Interviewer: The target is a DUF2922 domain-containing protein from Paenibacillaceae: MKTLEMIFATSDGGTMRITVSNPKIPIDPAQVTAVMDLVVAKQLFATMSGRIIGKKSARVVDQTATPVSIA

The starting antibody Fv, with heavy (HC) and light (LC) chains each numbered sequentially, is: VH: EVQLVESGGGLIQPGGSLRLSCAASGLNLGEDFMHWVRQAPGKGLEWVSVLLSIVLPEYADSVKGRFTISRNNSKNTLYLQMNSLRAEDTAIYYCARQYGQTLDSWGQGTLVTVSS VL: DIQMTQSPSSVSASVGDRVTITCRASQGIYNSLAWYQQKPGKAPQLLIYAVSSLASGVPPRFSGSGSGTDFTLTITSLQPEDFASYYCQQNFGTPTFTFGGGTKVEIK

In silico complex, binder last:
Amino acid sequence: MKTLEMIFATSDGGTMRITVSNPKIPIDPAQVTAVMDLVVAKQLFATMSGRIIGKKSARVVDQTATPVSIA
Amino acid sequence: EVQLVESGGGLIQPGGSLRLSCAASGLNLGEDFMHWVRQAPGKGLEWVSVLLSIVLPEYADSVKGRFTISRNNSKNTLYLQMNSLRAEDTAIYYCARQYGQTLDSWGQGTLVTVSS
Amino acid sequence: DIQMTQSPSSVSASVGDRVTITCRASQGIYNSLAWYQQKPGKAPQLLIYAVSSLASGVPPRFSGSGSGTDFTLTITSLQPEDFASYYCQQNFGTPTFTFGGGTKVEIK
């Protein structure tokens, strides 16, 4: 399962992660950049403290789970 | 002035498909996060979907895999393609624009009835 | 997943009454709390944002308060046009929104 994580810098020196759980693959970096710019410019998410002040990074996380037998 | 006008609702049998449209004026859909919110008769509001960009949709668990949010920027129109409809999808469907952390502009809604 | 628990589900009141509606988040949501009013047959309208800020055109008899997980909407002198349903909403941490179950304010 692939998710997109967008990481933002916050005014208190921390970070904030916004996750999209079903991005269309392959990821278009220009679309991700545009979304992150909108989040910053329009302050679309509240933080625990401070505010979102800039983009930091973005990544696709691909996780799998392998069952372990426990008879 | 922001205006959102939904259309495409109607009566459909379970398992059927329907596409809702939301025509926007007074805003550019490419510059706003747009949402679908539904309300079953006599019930509360239920968030359905958001489109952050044409490649970044998000959905409520209850509709994942059955509904697809999209837009056509040249027509300034948001869509909700609804497949494999169920009785519990019966609701008034609203489109709404996100401003800050809220939905400040809503359409009038379009009724979808899923019934045998 | 942040769940919003709203109470009461309904209240019967008279014109002039004070009405209090509460909303509880399953975890801290900072100031990411809004209230919406929905009159019968109409779309919801934004009433309060950022916990306590009145949306444009909202009369001062409406007020919001709270912090952390517990939030309150108060109508200090109920008017005929205030008979409606009220919903809280949050969007902390994900692009999804979560609404409370709603409170219907009815004429006694």

Designer: All structures and binding changes here are computed predictions, unconfirmed by measurement.

Interviewer: What happens with HC Q101H and LC Y30V?

Designer: HC Gln101 hydrogen-bonds to the target's Gln43 backbone and lies against Phe45 and Ala46, while LC Tyr30 covers Thr47 and Met48. The variant is much less likely to bind, by the model. No reliable pose emerges, though both mutations may disturb the hold on this loop.

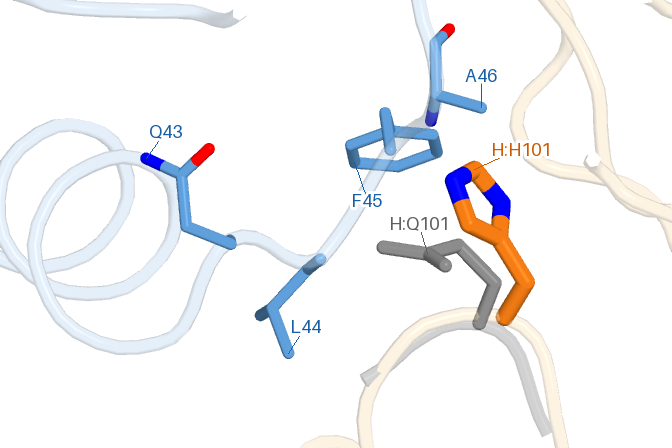
HC Q101H overlaid on the parent pose near target Gln43 to Ala46, with the old side chain gray, the new orange and the target blue. These views use one predicted model apiece and draw its polar contacts as dashes; the text counts only contacts that most of the models share.

Interviewer: And HC D32H with HC V55G?

Designer: Asp32 forms a salt bridge with target Lys42. Val55 contacts target Lys24 and Gln31, and hydrogen-bonds to Lys24 backbone to backbone. The pair is predicted to diminish binding sharply. The placement is uncertain, but histidine lacks the negative charge and glycine may loosen CDR-H2.

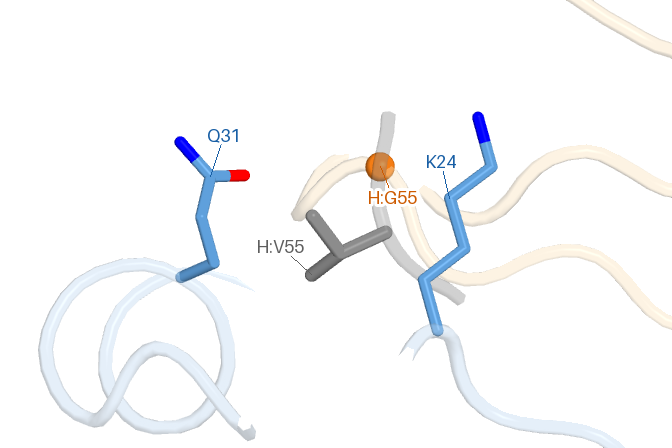
HC V55G overlaid on the parent pose near target Lys24 and Gln31.

Interviewer: How about HC L56Y and LC Y30L?

Designer: Leu56 nestles among target Leu4, Val20, Pro23 and Val35, and Tyr30 covers Thr47 and Met48. This version is predicted to bind more weakly. Tyr56 gains Gln31 and Val32 but leaves Val20, and Leu30 keeps only Met48. HC Leu52 and LC Phe92 also lose contacts, suggesting a poorer fit at both sites.

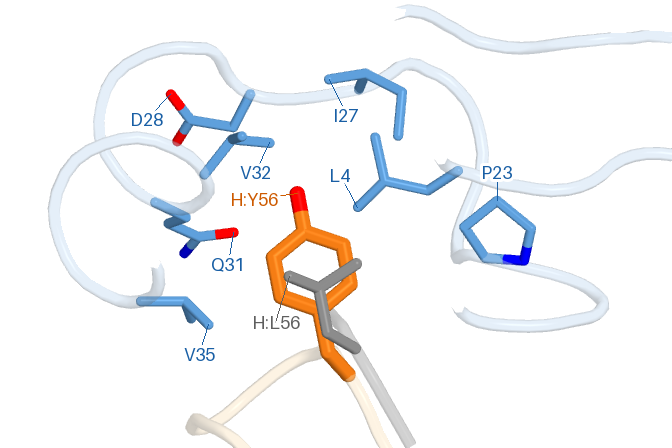
HC L56Y near target Leu4, Pro23, Gln31, Val32 and Val35.

Interviewer: Next comes HC L56T with LC T94I.

Designer: Leu56 occupies that hydrophobic patch, while Thr94 only grazes target Phe45. Binding is predicted to be far weaker. There is no dependable pose, but threonine may be too short and polar for the patch.

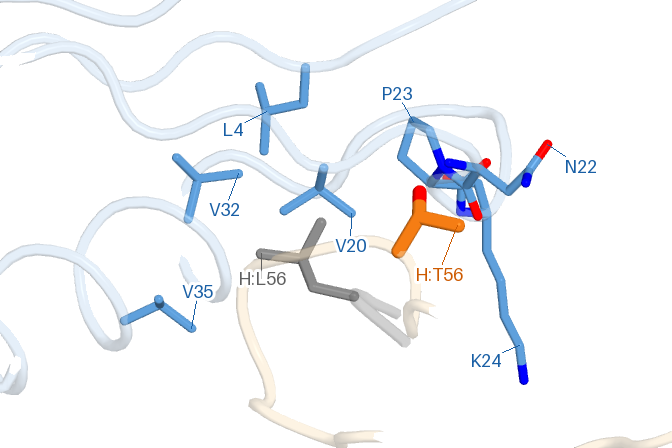
HC L56T overlaid on the parent pose near target Leu4, Val20, Pro23 and Val35.

Interviewer: What about HC F33H and HC I54T?

Designer: Phe33 rests against target Val35, Val39, Leu44 and Phe45, and Ile54 brushes Lys24 and Gln31. By the model, binding becomes much less likely. The complex is unresolved, though a polar histidine plausibly suits Phe33's greasy surroundings poorly.

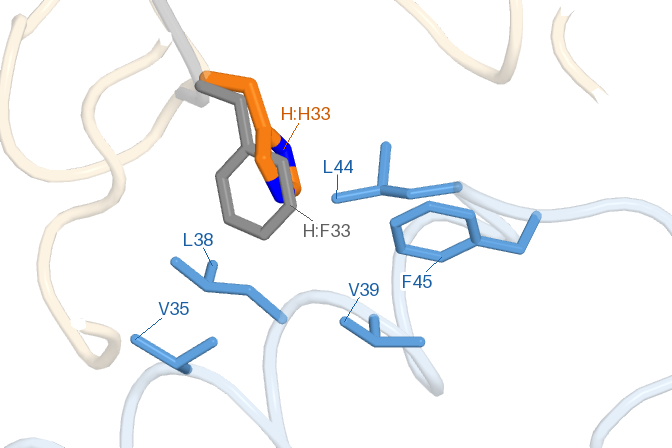
HC F33H overlaid on the parent pose near target Val35, Val39, Leu44 and Phe45.

Interviewer: And HC D32E with HC G100F?

Designer: Asp32 pairs with target Lys42, and Gly100 skims Lys42 through Leu44. The variant is predicted to bind more tightly and becomes the parent sequence. Glu32 keeps the salt bridge, Phe100 makes only slight contact, and LC Asn91 loses its hydrogen bond to target Leu44. These contacts don't explain the gain.

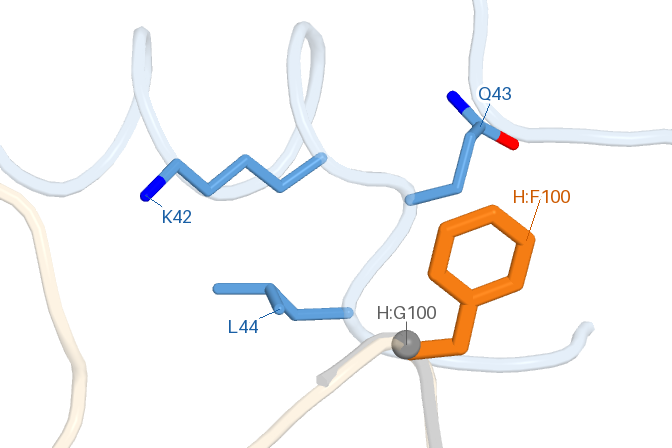
HC G100F near target Lys42, Gln43 and Leu44.

Interviewer: What do HC E32V and HC P57V do?

Designer: Glu32 holds the salt bridge, and Pro57 lightly meets target Val20 and Asn22. Together the mutations are predicted to diminish binding greatly. No trustworthy pose results, but valine cannot pair with Lys42, and both variants lacking an acid here fare badly.

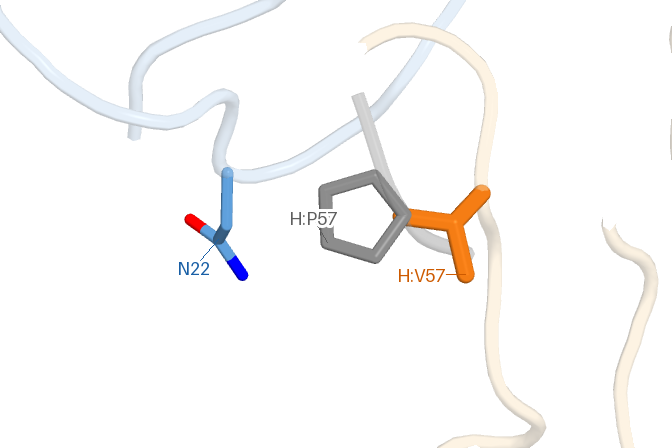
HC P57V near target Asn22.

Interviewer: Then HC F100I with LC F92M?

Designer: Phe100 skims target Lys42 through Leu44, while Phe92 leans on Thr47 and Met48. The model makes this variant far less likely to bind. Its pose is unsettled, and either lost aromatic ring could matter.

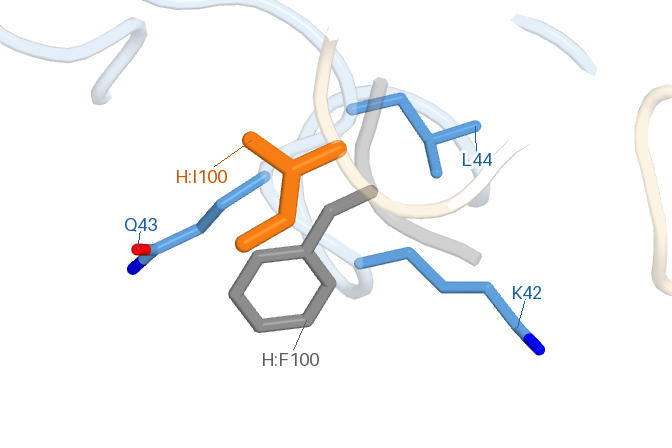
HC F100I near target Lys42, Gln43 and Leu44.

Interviewer: How do HC I54P and HC Y99D fare?

Designer: Ile54 brushes target Lys24 and Gln31, and Tyr99 has no consistent contact. The pair is predicted to boost binding, so both enter the parent sequence. Pro54 and HC Ser53 now press against Gln31, and the HC Val55 backbone hydrogen-bonds to it. Proline may steady CDR-H2, although Asp99, still without lasting contact, could contribute indirectly.

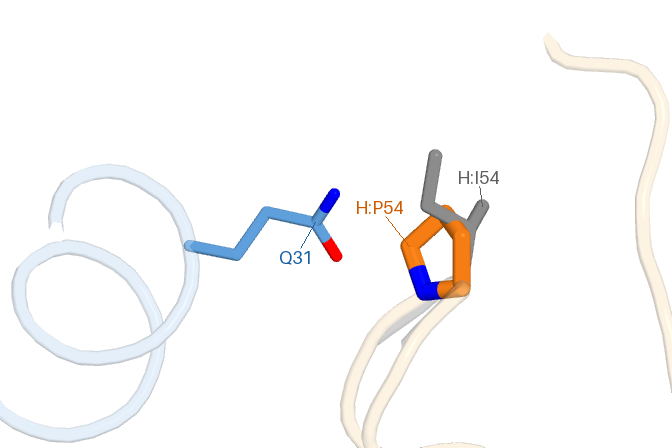
HC I54P near target Gln31.

Interviewer: And HC V55S with HC P57T?

Designer: Val55 contacts target Lys24 and Gln31, with backbone hydrogen bonds to both. Pro57 grazes Val20 and Asn22. Tighter binding is predicted, and this becomes the parent sequence. Ser55 keeps both bonds and adds a side-chain bond to Gln31, while Thr57 stays peripheral. That bond may help offset two costs: HC Arg97 nears the similarly charged Lys42, and LC Phe92 leaves Ala46.

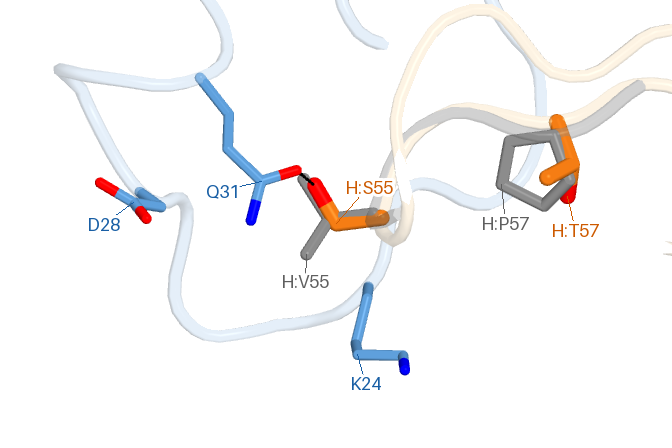
HC V55S and P57T near target Lys24, Asp28 and Gln31.

Interviewer: What about HC E31N with LC Y30S and S32N?

Designer: Glu31 hydrogen-bonds through its backbone to target Lys42, Tyr30 now rests on Met48, and Ser32 hardly reaches Ala46. This variant is more likely to bind, by the model, and takes over as the parent sequence. Asn31 keeps its bond, Ser30 adds one to the Thr47 backbone, and Asn32 settles against Ala46. LC Phe92 regains Ala46 and Thr47, so the light chain probably fits this loop more snugly.

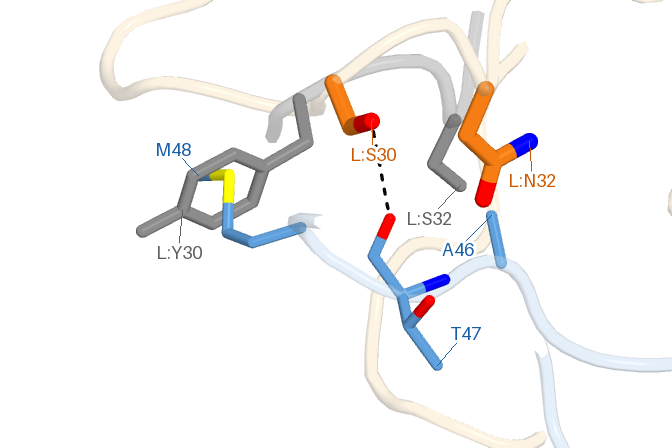
LC Y30S and S32N near target Ala46, Thr47 and Met48.

Interviewer: The next step combines HC F33Y, S53N and F100L.

Designer: Phe33 sits in its hydrophobic cluster, which now includes target Leu38, and Ser53 hydrogen-bonds to Gln31. Phe100 contacts Gln43 and shares a backbone bond with Lys42. The trio is predicted to bind much more weakly. Without a credible pose the cause is unclear, though tyrosine's hydroxyl may be hard to bury.

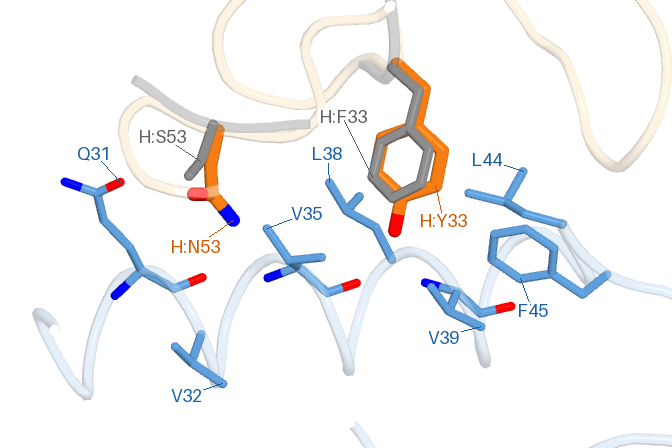
HC F33Y and S53N overlaid on the parent pose near target Gln31, Val35, Leu38 and Phe45.

Interviewer: And HC N31V and F100Y with LC P95Y?

Designer: Asn31 and Phe100 both bond to target Lys42 through their backbones, and Pro95 touches Ile18. Predicted binding drops steeply. Val31 and Tyr100 preserve the old contacts, Tyr95 adds Val20 and Phe45, and HC Leu56 loses Pro23. The larger ring may crowd the interface, but the contacts hardly explain so large a fall.

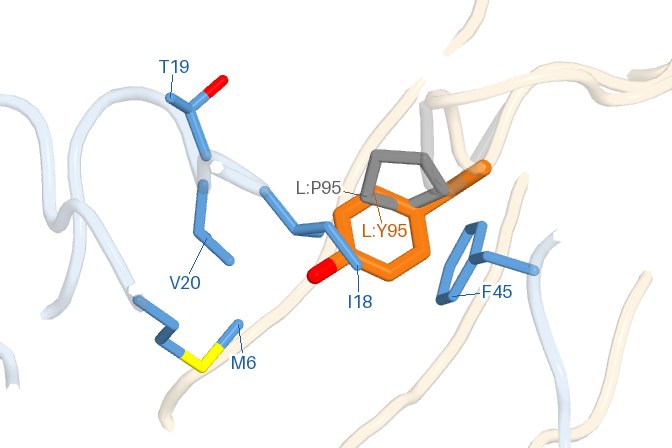
LC P95Y near target Ile18, Val20 and Phe45.

Interviewer: What happens with HC S53Q and LC S30T?

Designer: Ser53 hydrogen-bonds to target Gln31, and Ser30 to the Thr47 backbone. These mutations are predicted to diminish binding. Gln53 lies against Gln31 and Val35, and Thr30 against Met48, but both bonds vanish and LC Phe92 loses Ala46 and Thr47. Serine's small size probably helps place those hydroxyls.

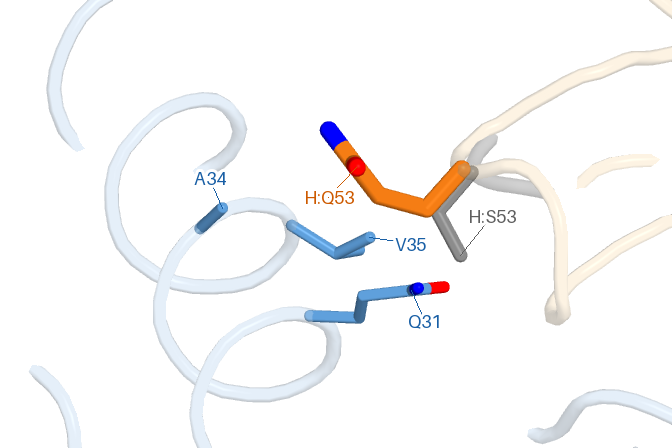
HC S53Q near target Gln31, Ala34 and Val35.

Interviewer: And HC T57W with LC I29F and S30A?

Designer: Thr57 grazes target Val20 and Ser21, Ile29 has no stable contact, and Ser30 bonds to Thr47. Predicted binding is about the same, so the parent sequence stays. Trp57 bonds to the Asn22 backbone and meets Lys24, while Phe29 reaches Met16, Ala46 and Met48. However, Ala30 and LC Asn91 lack the earlier hydrogen bonds and LC Phe92 loses contacts, so gains and losses may cancel.

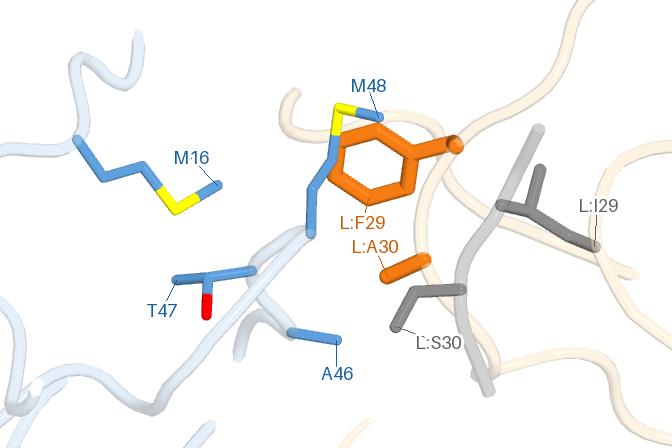
LC S30A and I29F near target Met16, Ala46, Thr47 and Met48.

Interviewer: Which design comes out best overall?

Designer: It carries HC E31N, D32E, I54P, V55S, P57T, Y99D and G100F, plus LC Y30S and S32N. It is predicted to bind much more tightly than the start, with a confidently modelled interface: VH: EVQLVESGGGLIQPGGSLRLSCAASGLNLGNEFMHWVRQAPGKGLEWVSVLLSPSLTEYADSVKGRFTISRNNSKNTLYLQMNSLRAEDTAIYYCARQDFQTLDSWGQGTLVTVSS VL: DIQMTQSPSSVSASVGDRVTITCRASQGISNNLAWYQQKPGKAPQLLIYAVSSLASGVPPRFSGSGSGTDFTLTITSLQPEDFASYYCQQNFGTPTFTFGGGTKVEIK

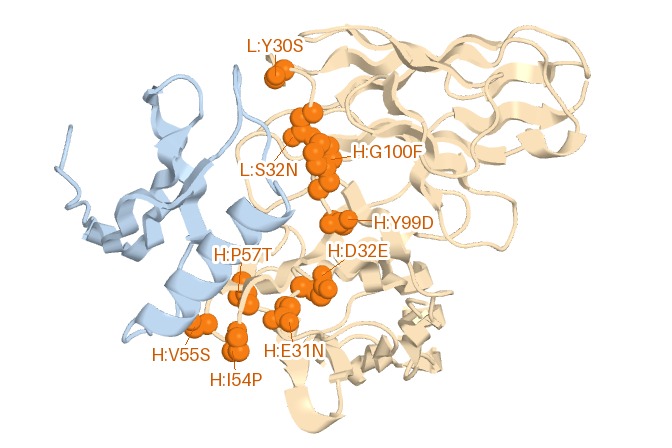
The final complex, with the target pale blue, the binder pale orange and side chains that differ from the start as orange spheres.

Interviewer: What does this target want from a binder?

Designer: The predictions favor phenylalanine at HC 33 and leucine at HC 56 for the hydrophobic surface around target Val35, and an acid at HC 32 for Lys42. Small hydroxyl side chains suit HC 53 and 55, facing Gln31, and LC 30, facing Thr47. HC Glu58 bonds to target Ser21, while HC Gln98, Phe100 and Gln101 and LC Asn91 and Phe92 hold the loop from Lys42 to Met48.

Mutations always come in combination, so individual roles remain inferences. Still, the predictions argue against removing the acid, putting polar groups into the hydrophobic patches, or trading well-placed hydrogen bonds for bulk.